# Nanobody swaps against a Bacteroidota DUF2147 domain-containing protein

Target sequence: MYKVLFSFLLMLVSMAGFSQNTKDPIIGKWTDDAQDRTIEFVAQGDHFNAVILKAKDGSLVGKTQISGLQKNGSDAYKNGTIYVIKQGKTASCTAKINGNNQLVITGKMGFFSKSQTWTRTK

Starting nanobody, numbered sequentially rather than by an antibody scheme: QVQLVESGGGLVQVGGSLRLSCVVSGSTFSSSNVGWYRQAPGKRREMVADILPDGDKFYAGSVKGRFTISRDNAKKTSYLQMNNVKPEDTGVYYCRLRSRRSYWGQGTQVTVSS

The two are predicted to dock like this:
Amino acid sequence: MYKVLFSFLLMLVSMAGFSQNTKDPIIGKWTDDAQDRTIEFVAQGDHFNAVILKAKDGSLVGKTQISGLQKNGSDAYKNGTIYVIKQGKTASCTAKINGNNQLVITGKMGFFSKSQTWTRTK
Amino acid sequence: QVQLVESGGGLVQVGGSLRLSCVVSGSTFSSSNVGWYRQAPGKRREMVADILPDGDKFYAGSVKGRFTISRDNAKKTSYLQMNNVKPEDTGVYYCRLRSRRSYWGQGTQVTVSS
């Protein structure tokens, strides 16, 4: 609670005038229990990427699952690339956050599309 | 400033081969994604291939098995080898560097003739 805020205020004085409260709702960890998979979104400039933190196939851990998502309104994202790692293929993707804790990622390959729902985790 | 310069485009016969190059200057290359995209007249720009910093390669389904993306980090260059080209491969080919921002080249025309 307040104890952490007091410590970090003193450490960030030189950056306070630059600091933005820009934590986008997509940033953080999301899990798909059906796949036993956890991904973490992080910012890279004006884009968001997701790295695999947990997967049934441990060789996938550390690989990029999604790159290049861009903000498209307050709770939507466009122009992403999803990697189908084992097939060496890509698909375009969009994403939408519903409420605080549900992320729907929709991948498209031609006229085919598939959506996956992810739940926010710690 | 970051510059991306594509080269190697031109006229190629159906079933032929062509190699495109993208030389990058003014940016960190080895830690960036490099992608190739194409745009045919009247169509949206579409992704063709992407190569990640770890060397992993990914392709659109329409080109997988025919095109090969590669990179040479020492030369800050990406290559797109296009084999067994088809009429639908005609378009302007762009490279894209994703670092802290996206950067695009100006494109190189590929025309596949029968």

Every structure and binding outcome here came from computation, not experiment.

## Asn33Ile

Binder Asn33, in CDR1, only grazed target Ser67 and Tyr83. Should Asn33Ile be adopted, the prediction ran, the target would be held about equally tightly. Isoleucine grazed the same residues, and binder Arg98 lost its hydrogen bond to target Ser67 at little apparent cost. The starting design remained the current lead.

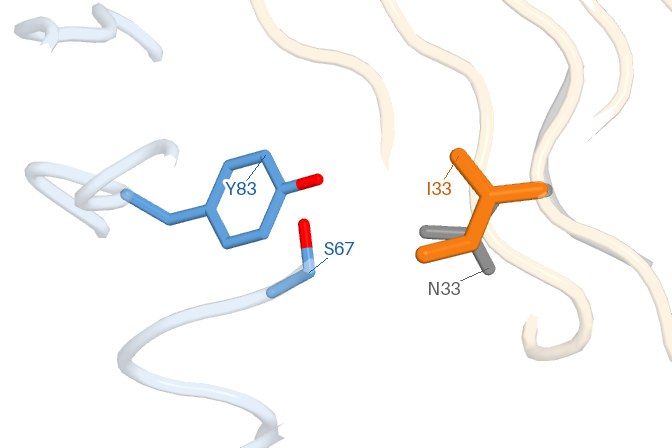
Asn33Ile, with the old side chain gray, the new one orange, and target Ser67 and Tyr83 blue. Only one of the repeated predictions is pictured each time, with dashes for its possible hydrogen bonds; the text follows the consensus of the predictions, so the two can differ.

## Phe58Leu

Binder Phe58, in CDR2, lay against target Tyr83, Ile85, Gly88, Lys89 and Thr90. My guess from the modelling was that Phe58Leu greatly weakened binding. The mutant had no reliable pose. Leucine is also hydrophobic, but probably could not cover this patch as a flat ring did.

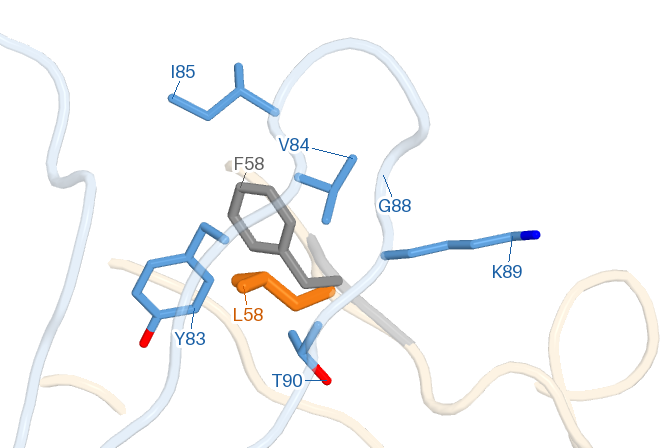
Phe58Leu beside target Tyr83, Ile85 and Gly88 to Thr90.

## Ser31Gly+Arg98Trp

Binder Ser31, in CDR1, had no steady partner, while Arg98, in CDR3, leaned on target His47 and hydrogen-bonded to Ser67 and Tyr83. For this pair, the model expected binding to fall sharply. No convincing complex emerged. Tryptophan may have been too bulky, or glycine may have loosened CDR1.

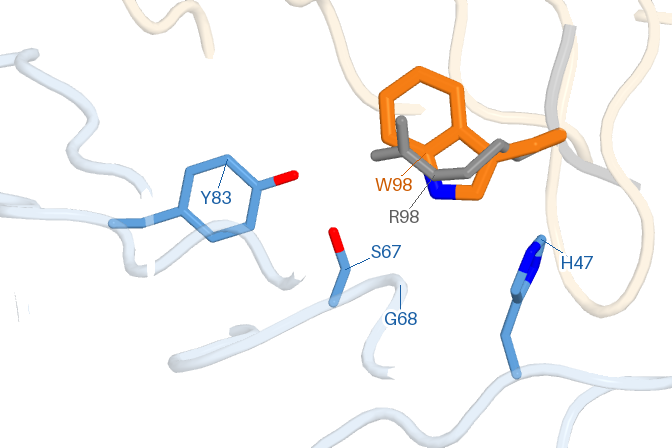
Arg98Trp near target His47, Ser67, Gly68 and Tyr83.

## Asp56Met

Binder Asp56, in CDR2, formed a salt bridge with target Lys63. Predicted affinity for the Asp56Met mutant went down. Its placement was uncertain, plausibly because neutral methionine could not pair with the lysine's charge.

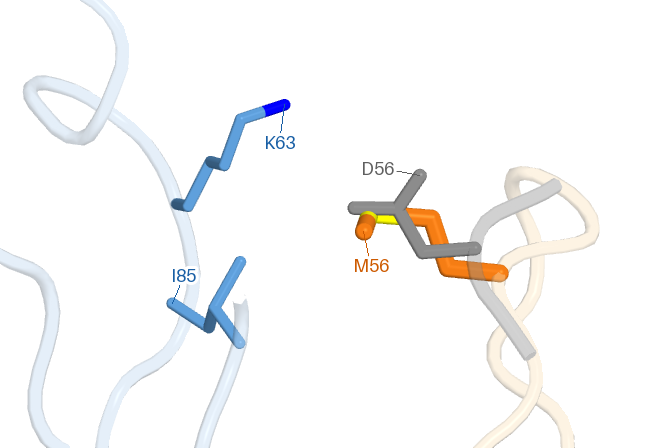
Asp56Met near target Lys63 and Ile85.

## Asp54Asn+Asp56Asn

In the binder's CDR2, Asp54 brushed target Lys63, the salt-bridge partner of Asp56. It seemed that these swaps left predicted affinity lower. The pose was unresolved. Asparagine keeps roughly aspartate's shape, which suggested that negative charge mattered here, though the two swaps could not be separated.

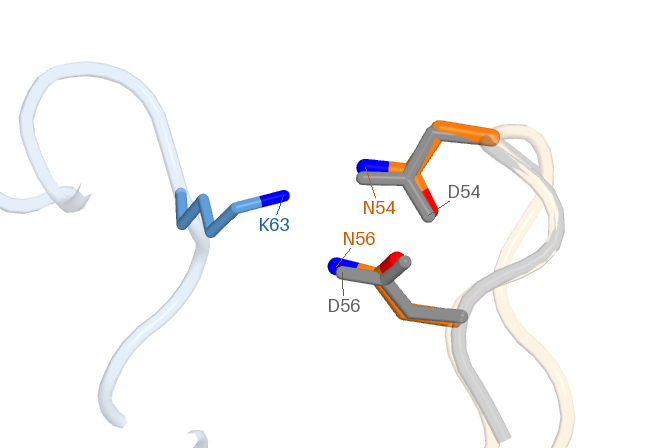
Asp54Asn+Asp56Asn beside target Lys63.

## Lys57Thr+Phe58Glu

Binder Lys57, in CDR2, just reached target Gly88, while its neighbour Phe58 covered the target's Tyr83 patch. Should both swaps be adopted, the target was expected to be held far more weakly. The model found no dependable pose. Burying glutamate's charge where a ring had been was a likely cost, but threonine may have contributed.

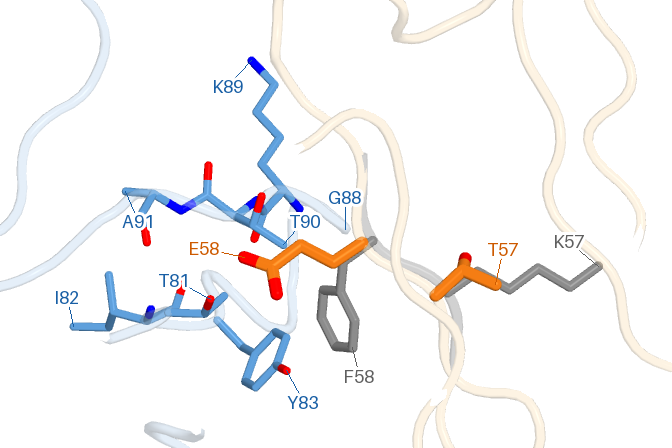
Lys57Thr+Phe58Glu near target Tyr83 and Gly88 to Ala91.

## Asn33Thr+Phe58Gln

Binder Asn33 skimmed target Ser67 and Tyr83, and binder Phe58 rested on the Tyr83 patch. My reading of the prediction was that this pair severely weakened binding. The nanobody could not be placed reliably. I suspected the lost ring, though this mutant did not isolate it.

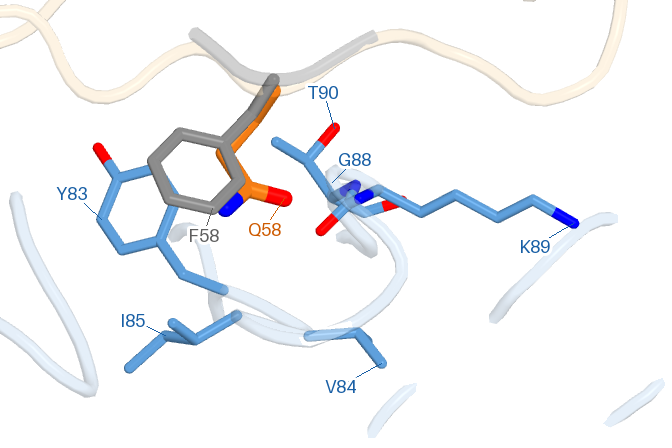
Phe58Gln facing target Tyr83, Ile85 and Gly88 to Thr90.

## Ser99Tyr

Binder Ser99, in CDR3, made a backbone hydrogen bond to target Gln44. For Ser99Tyr, the model expected binding to rise substantially, and this mutant became the current lead. Tyrosine packed against Gln44 in place of that bond, and binder Arg100 settled onto target Gly45. The larger side chain probably helped CDR3 fit this stretch of the target.

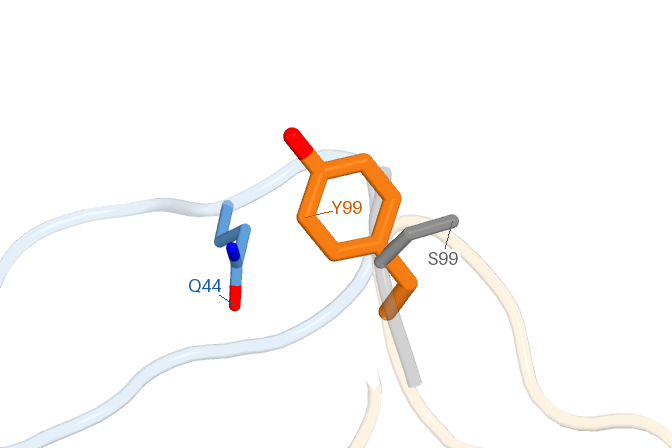
Ser99Tyr beside target Gln44.

## Tyr59Ser

Binder Tyr59, in CDR2, hydrogen-bonded to target Gly88 and Thr90, backbone to backbone. Predicted affinity for Tyr59Ser stayed about the same, and the swap was not kept. Serine made the same main-chain bonds, presumably why the ring was dispensable.

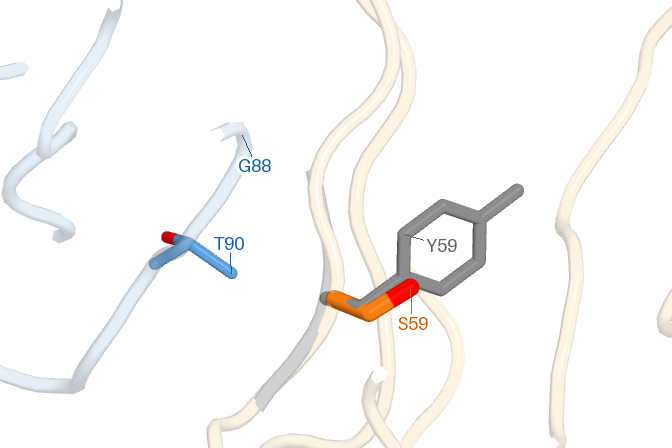
Tyr59Ser alongside target Gly88 and Thr90.

## Tyr99Phe

Binder Tyr99 rested against target Gln44. Tyr99Phe seemed to leave computed affinity about where it was, so the current lead kept tyrosine. Phenylalanine touched target Gln44 and His47 only lightly, suggesting that neither the hydroxyl nor close packing on Gln44 was essential.

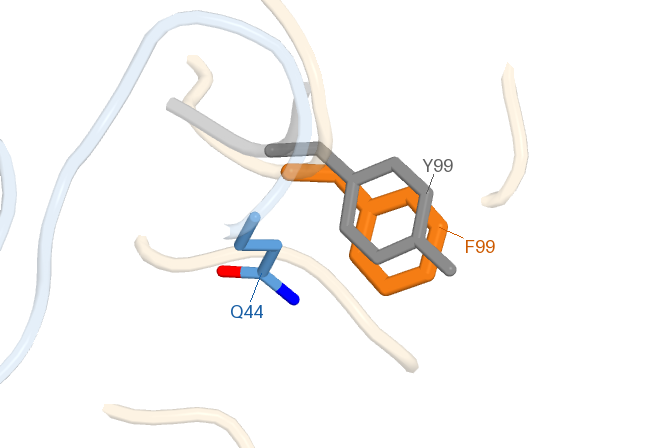
Tyr99Phe beside target Gln44.

## Asp50Gly

Binder Asp50, in CDR2, packed against target Tyr83 and hydrogen-bonded to it. With Asp50Gly adopted, the target was predicted to be held much more weakly. No trustworthy pose remained. Removing the side chain probably left a gap and deprived the tyrosine of a polar partner.

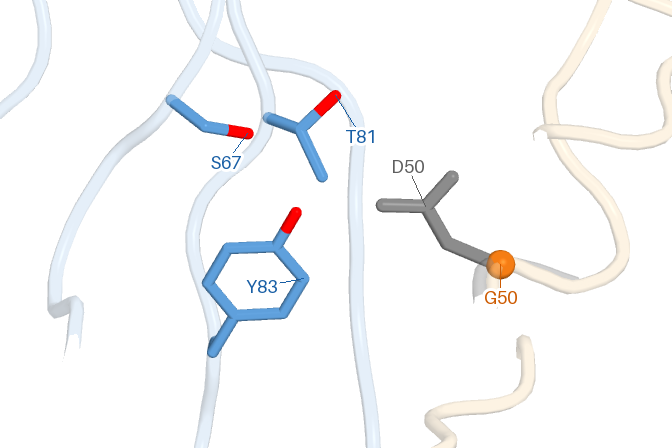
Asp50Gly near target Ser67, Thr81 and Tyr83.

## Lys57Leu

Binder Lys57 made only glancing contact with target Gly88. My guess from the computation was that Lys57Leu greatly weakened binding. Leucine still grazed Gly88, while the binder's framework Lys64 traded packing there for a hydrogen bond to the backbone of target Gln87. Binder Tyr99 and Arg100 lost their packing on target Gln44 and Gly45. Local contacts did not explain the drop, but the distant losses suggested a shifted nanobody.

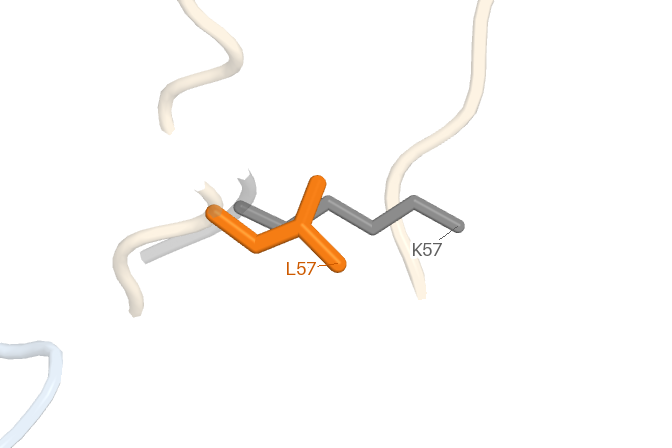
Lys57Leu, with no target residue close enough to be drawn.

## Phe58Lys

Binder Phe58 still covered the target patch that included Tyr83 and Lys89. For Phe58Lys, the model expected binding to fall steeply. The complex was poorly defined. A flexible, positive side chain was probably a poor substitute for the ring, especially near a target lysine.

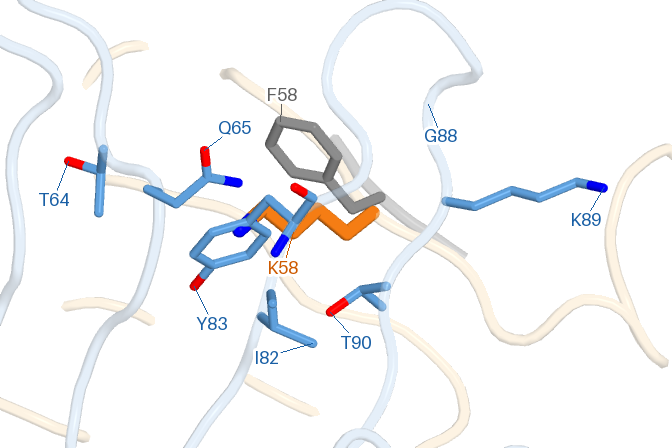
Phe58Lys near target Tyr83, Gly88, Lys89 and Thr90.

## Tyr59Ser+Arg98Leu

Binder Tyr59 paired with the backbone of target Gly88 and Thr90. Binder Arg98 lay on target His47 and hydrogen-bonded to Ser67 and Tyr83. Predicted affinity for this mutant went up, and it became the current lead, retaining Ser99Tyr.

Ser59 preserved the backbone bonds. Leu98 kept the His47 packing without arginine's hydrogen bonds, and binder Ser102 lost its bond to His47. Since Tyr59Ser alone had been neutral, leucine probably supplied the gain, perhaps by packing compactly without burying a charge.

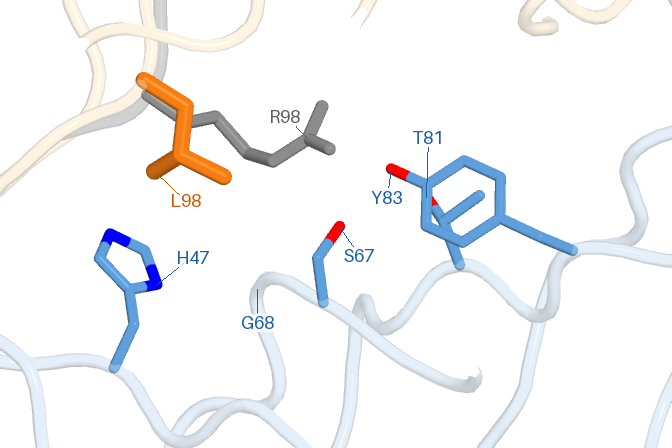
Arg98Leu near target His47, Ser67 and Tyr83.

## Arg100Ser+Arg101His

In CDR3, binder Arg100 lay on target Gly45 and bonded backbone to backbone with Asp46, while binder Arg101 brushed target Asp46 and His47. The pair appeared to leave modelled affinity about where it was, and was not carried forward. Ser100 kept only the backbone bond, while His101 packed against Asp46 and hydrogen-bonded to it. The gain and loss may have cancelled.

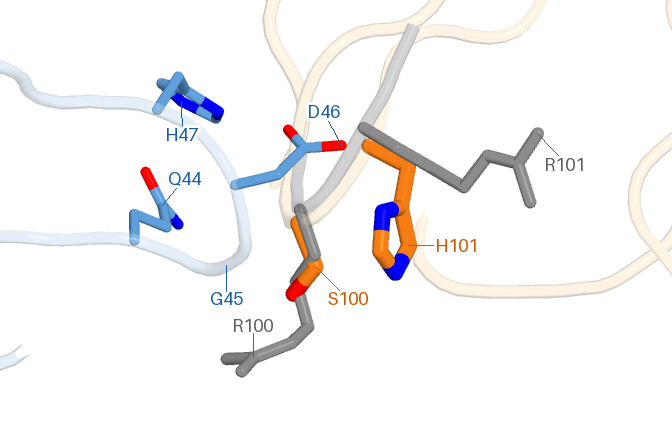
Arg100Ser+Arg101His along target Gln44 to His47.

## Phe58Gln

In the current lead, binder Phe58 still contacted target Tyr83, Ile85 and Gly88 to Thr90. Should Phe58Gln be adopted alone, the model indicated, the target would be held far more weakly. No credible pose was found. This swap was thus damaging without Asn33Thr, likely because a polar amide could not replace the ring's packing.

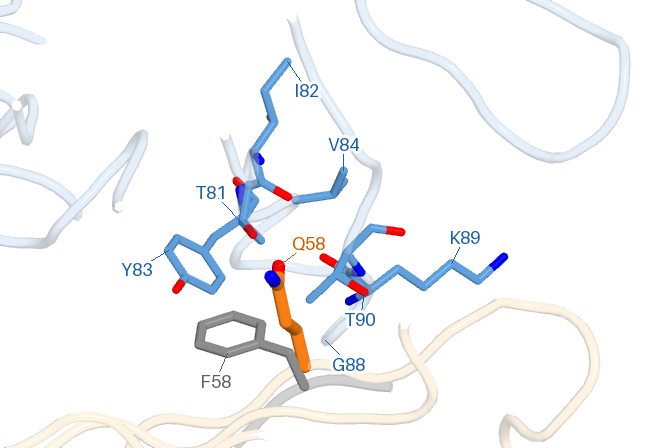
Phe58Gln near target Tyr83, Val84 and Gly88 to Thr90.

## Asp50Glu+Arg101Gln

Binder Asp50 met target Tyr83 through packing and a hydrogen bond, and binder Arg101 skimmed target Asp46 and His47. I took the prediction to mean that this pair weakened binding. Both new residues kept those contacts, and binder Lys64 gained a hydrogen bond to the backbone of target Gln87, so the contacts did not explain the decline. Glutamate's extra length or the lost arginine charge could have been responsible.

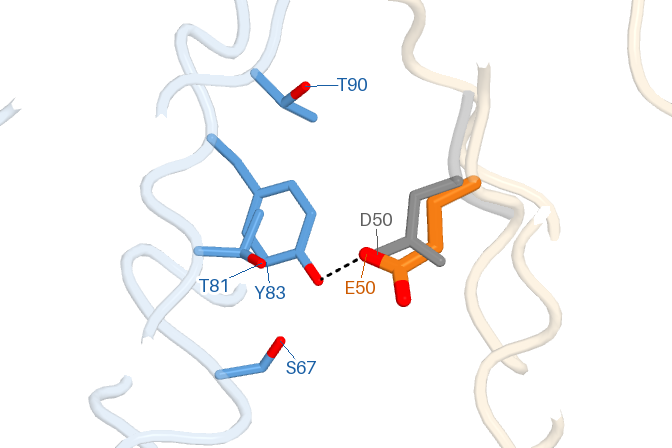
Asp50Glu near target Ser67, Thr81, Tyr83 and Thr90.

## Tyr99Gln+Arg100Leu

Binder Tyr99 by now only grazed target Gln44 and His47. Binder Arg100 rested on target Gly45 and shared a backbone bond with Asp46. For these swaps, the model expected binding to fall a long way.

Leu100 kept arginine's contacts, Gln99 made a backbone hydrogen bond to Gln44, and binder Asp54 gained a salt bridge with target Lys63. None of this accounted for the loss. A preference for a ring at binder position 99 would fit the serine, tyrosine and phenylalanine results, but Arg100Leu could not be ruled out.

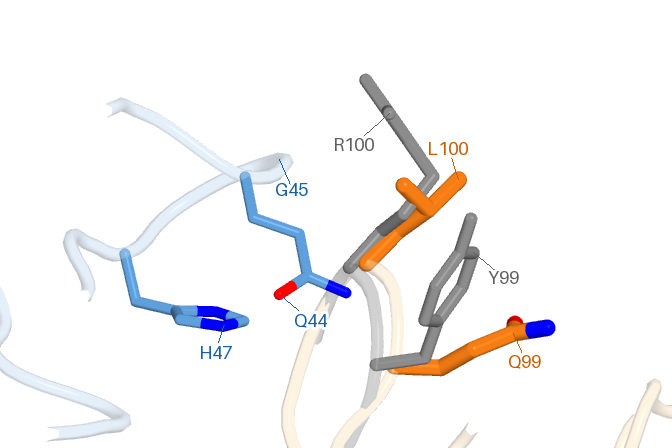
Tyr99Gln+Arg100Leu beside target Gln44, Gly45 and His47.

## Phe58Pro

Binder Phe58 sat on the target's Tyr83 patch, next to the backbone bonds made by binder Ser59. Predicted affinity for Phe58Pro went down sharply. The mutant had no settled placement. Proline removed the aromatic surface and may also have distorted the adjacent backbone pairing.

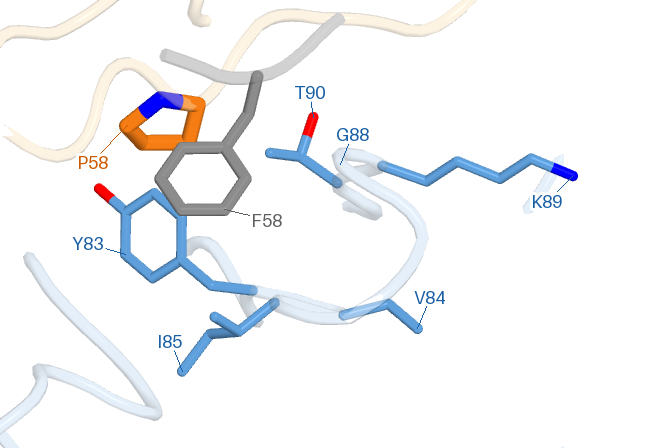
Phe58Pro facing target Tyr83, Ile85 and Gly88 to Thr90.

## Final design: Tyr59Ser+Arg98Leu+Ser99Tyr

The best design overall had a confidently modelled interface and was predicted to bind far better than the start.

Final sequence: QVQLVESGGGLVQVGGSLRLSCVVSGSTFSSSNVGWYRQAPGKRREMVADILPDGDKFSAGSVKGRFTISRDNAKKTSYLQMNNVKPEDTGVYYCRLLYRRSYWGQGTQVTVSS

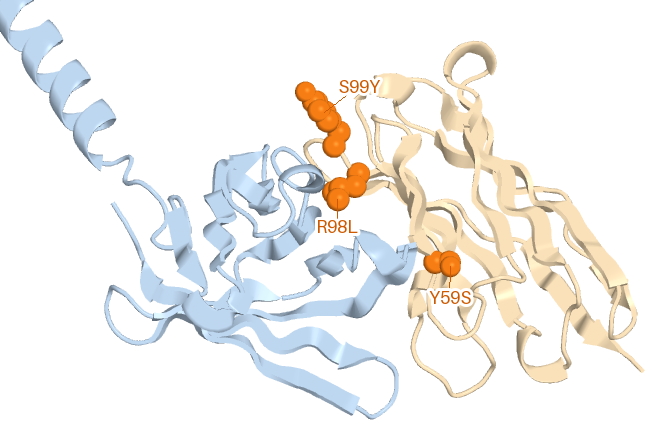
The final complex, with the target pale blue, the binder pale orange, and the Tyr59Ser+Arg98Leu+Ser99Tyr side chains as orange spheres.

## What this target wants from a binder

The predictions favored an interface built on the binder's CDR2. Phe58 covered the target patch around Tyr83, flanked by binder Leu52 on Tyr83 and framework Met47 on target Thr81 and Thr90, though those two binder positions were never varied. Aspartate was favored at binder position 50, facing target Tyr83, and at 56, facing target Lys63. Binder position 59 worked through its backbone and accepted tyrosine or serine.

In CDR3, the predictions favored leucine at 98 against target His47 and an aromatic ring at 99 near target Gln44. Binder position 100 kept its backbone bond to target Asp46 with each side chain tried.

They argued against replacing binder Phe58 with aliphatic, polar or charged residues or proline, removing the Asp50 side chain, or neutralizing Asp56. They also disfavored leucine in place of binder Lys57, even though that lysine hardly touched the target.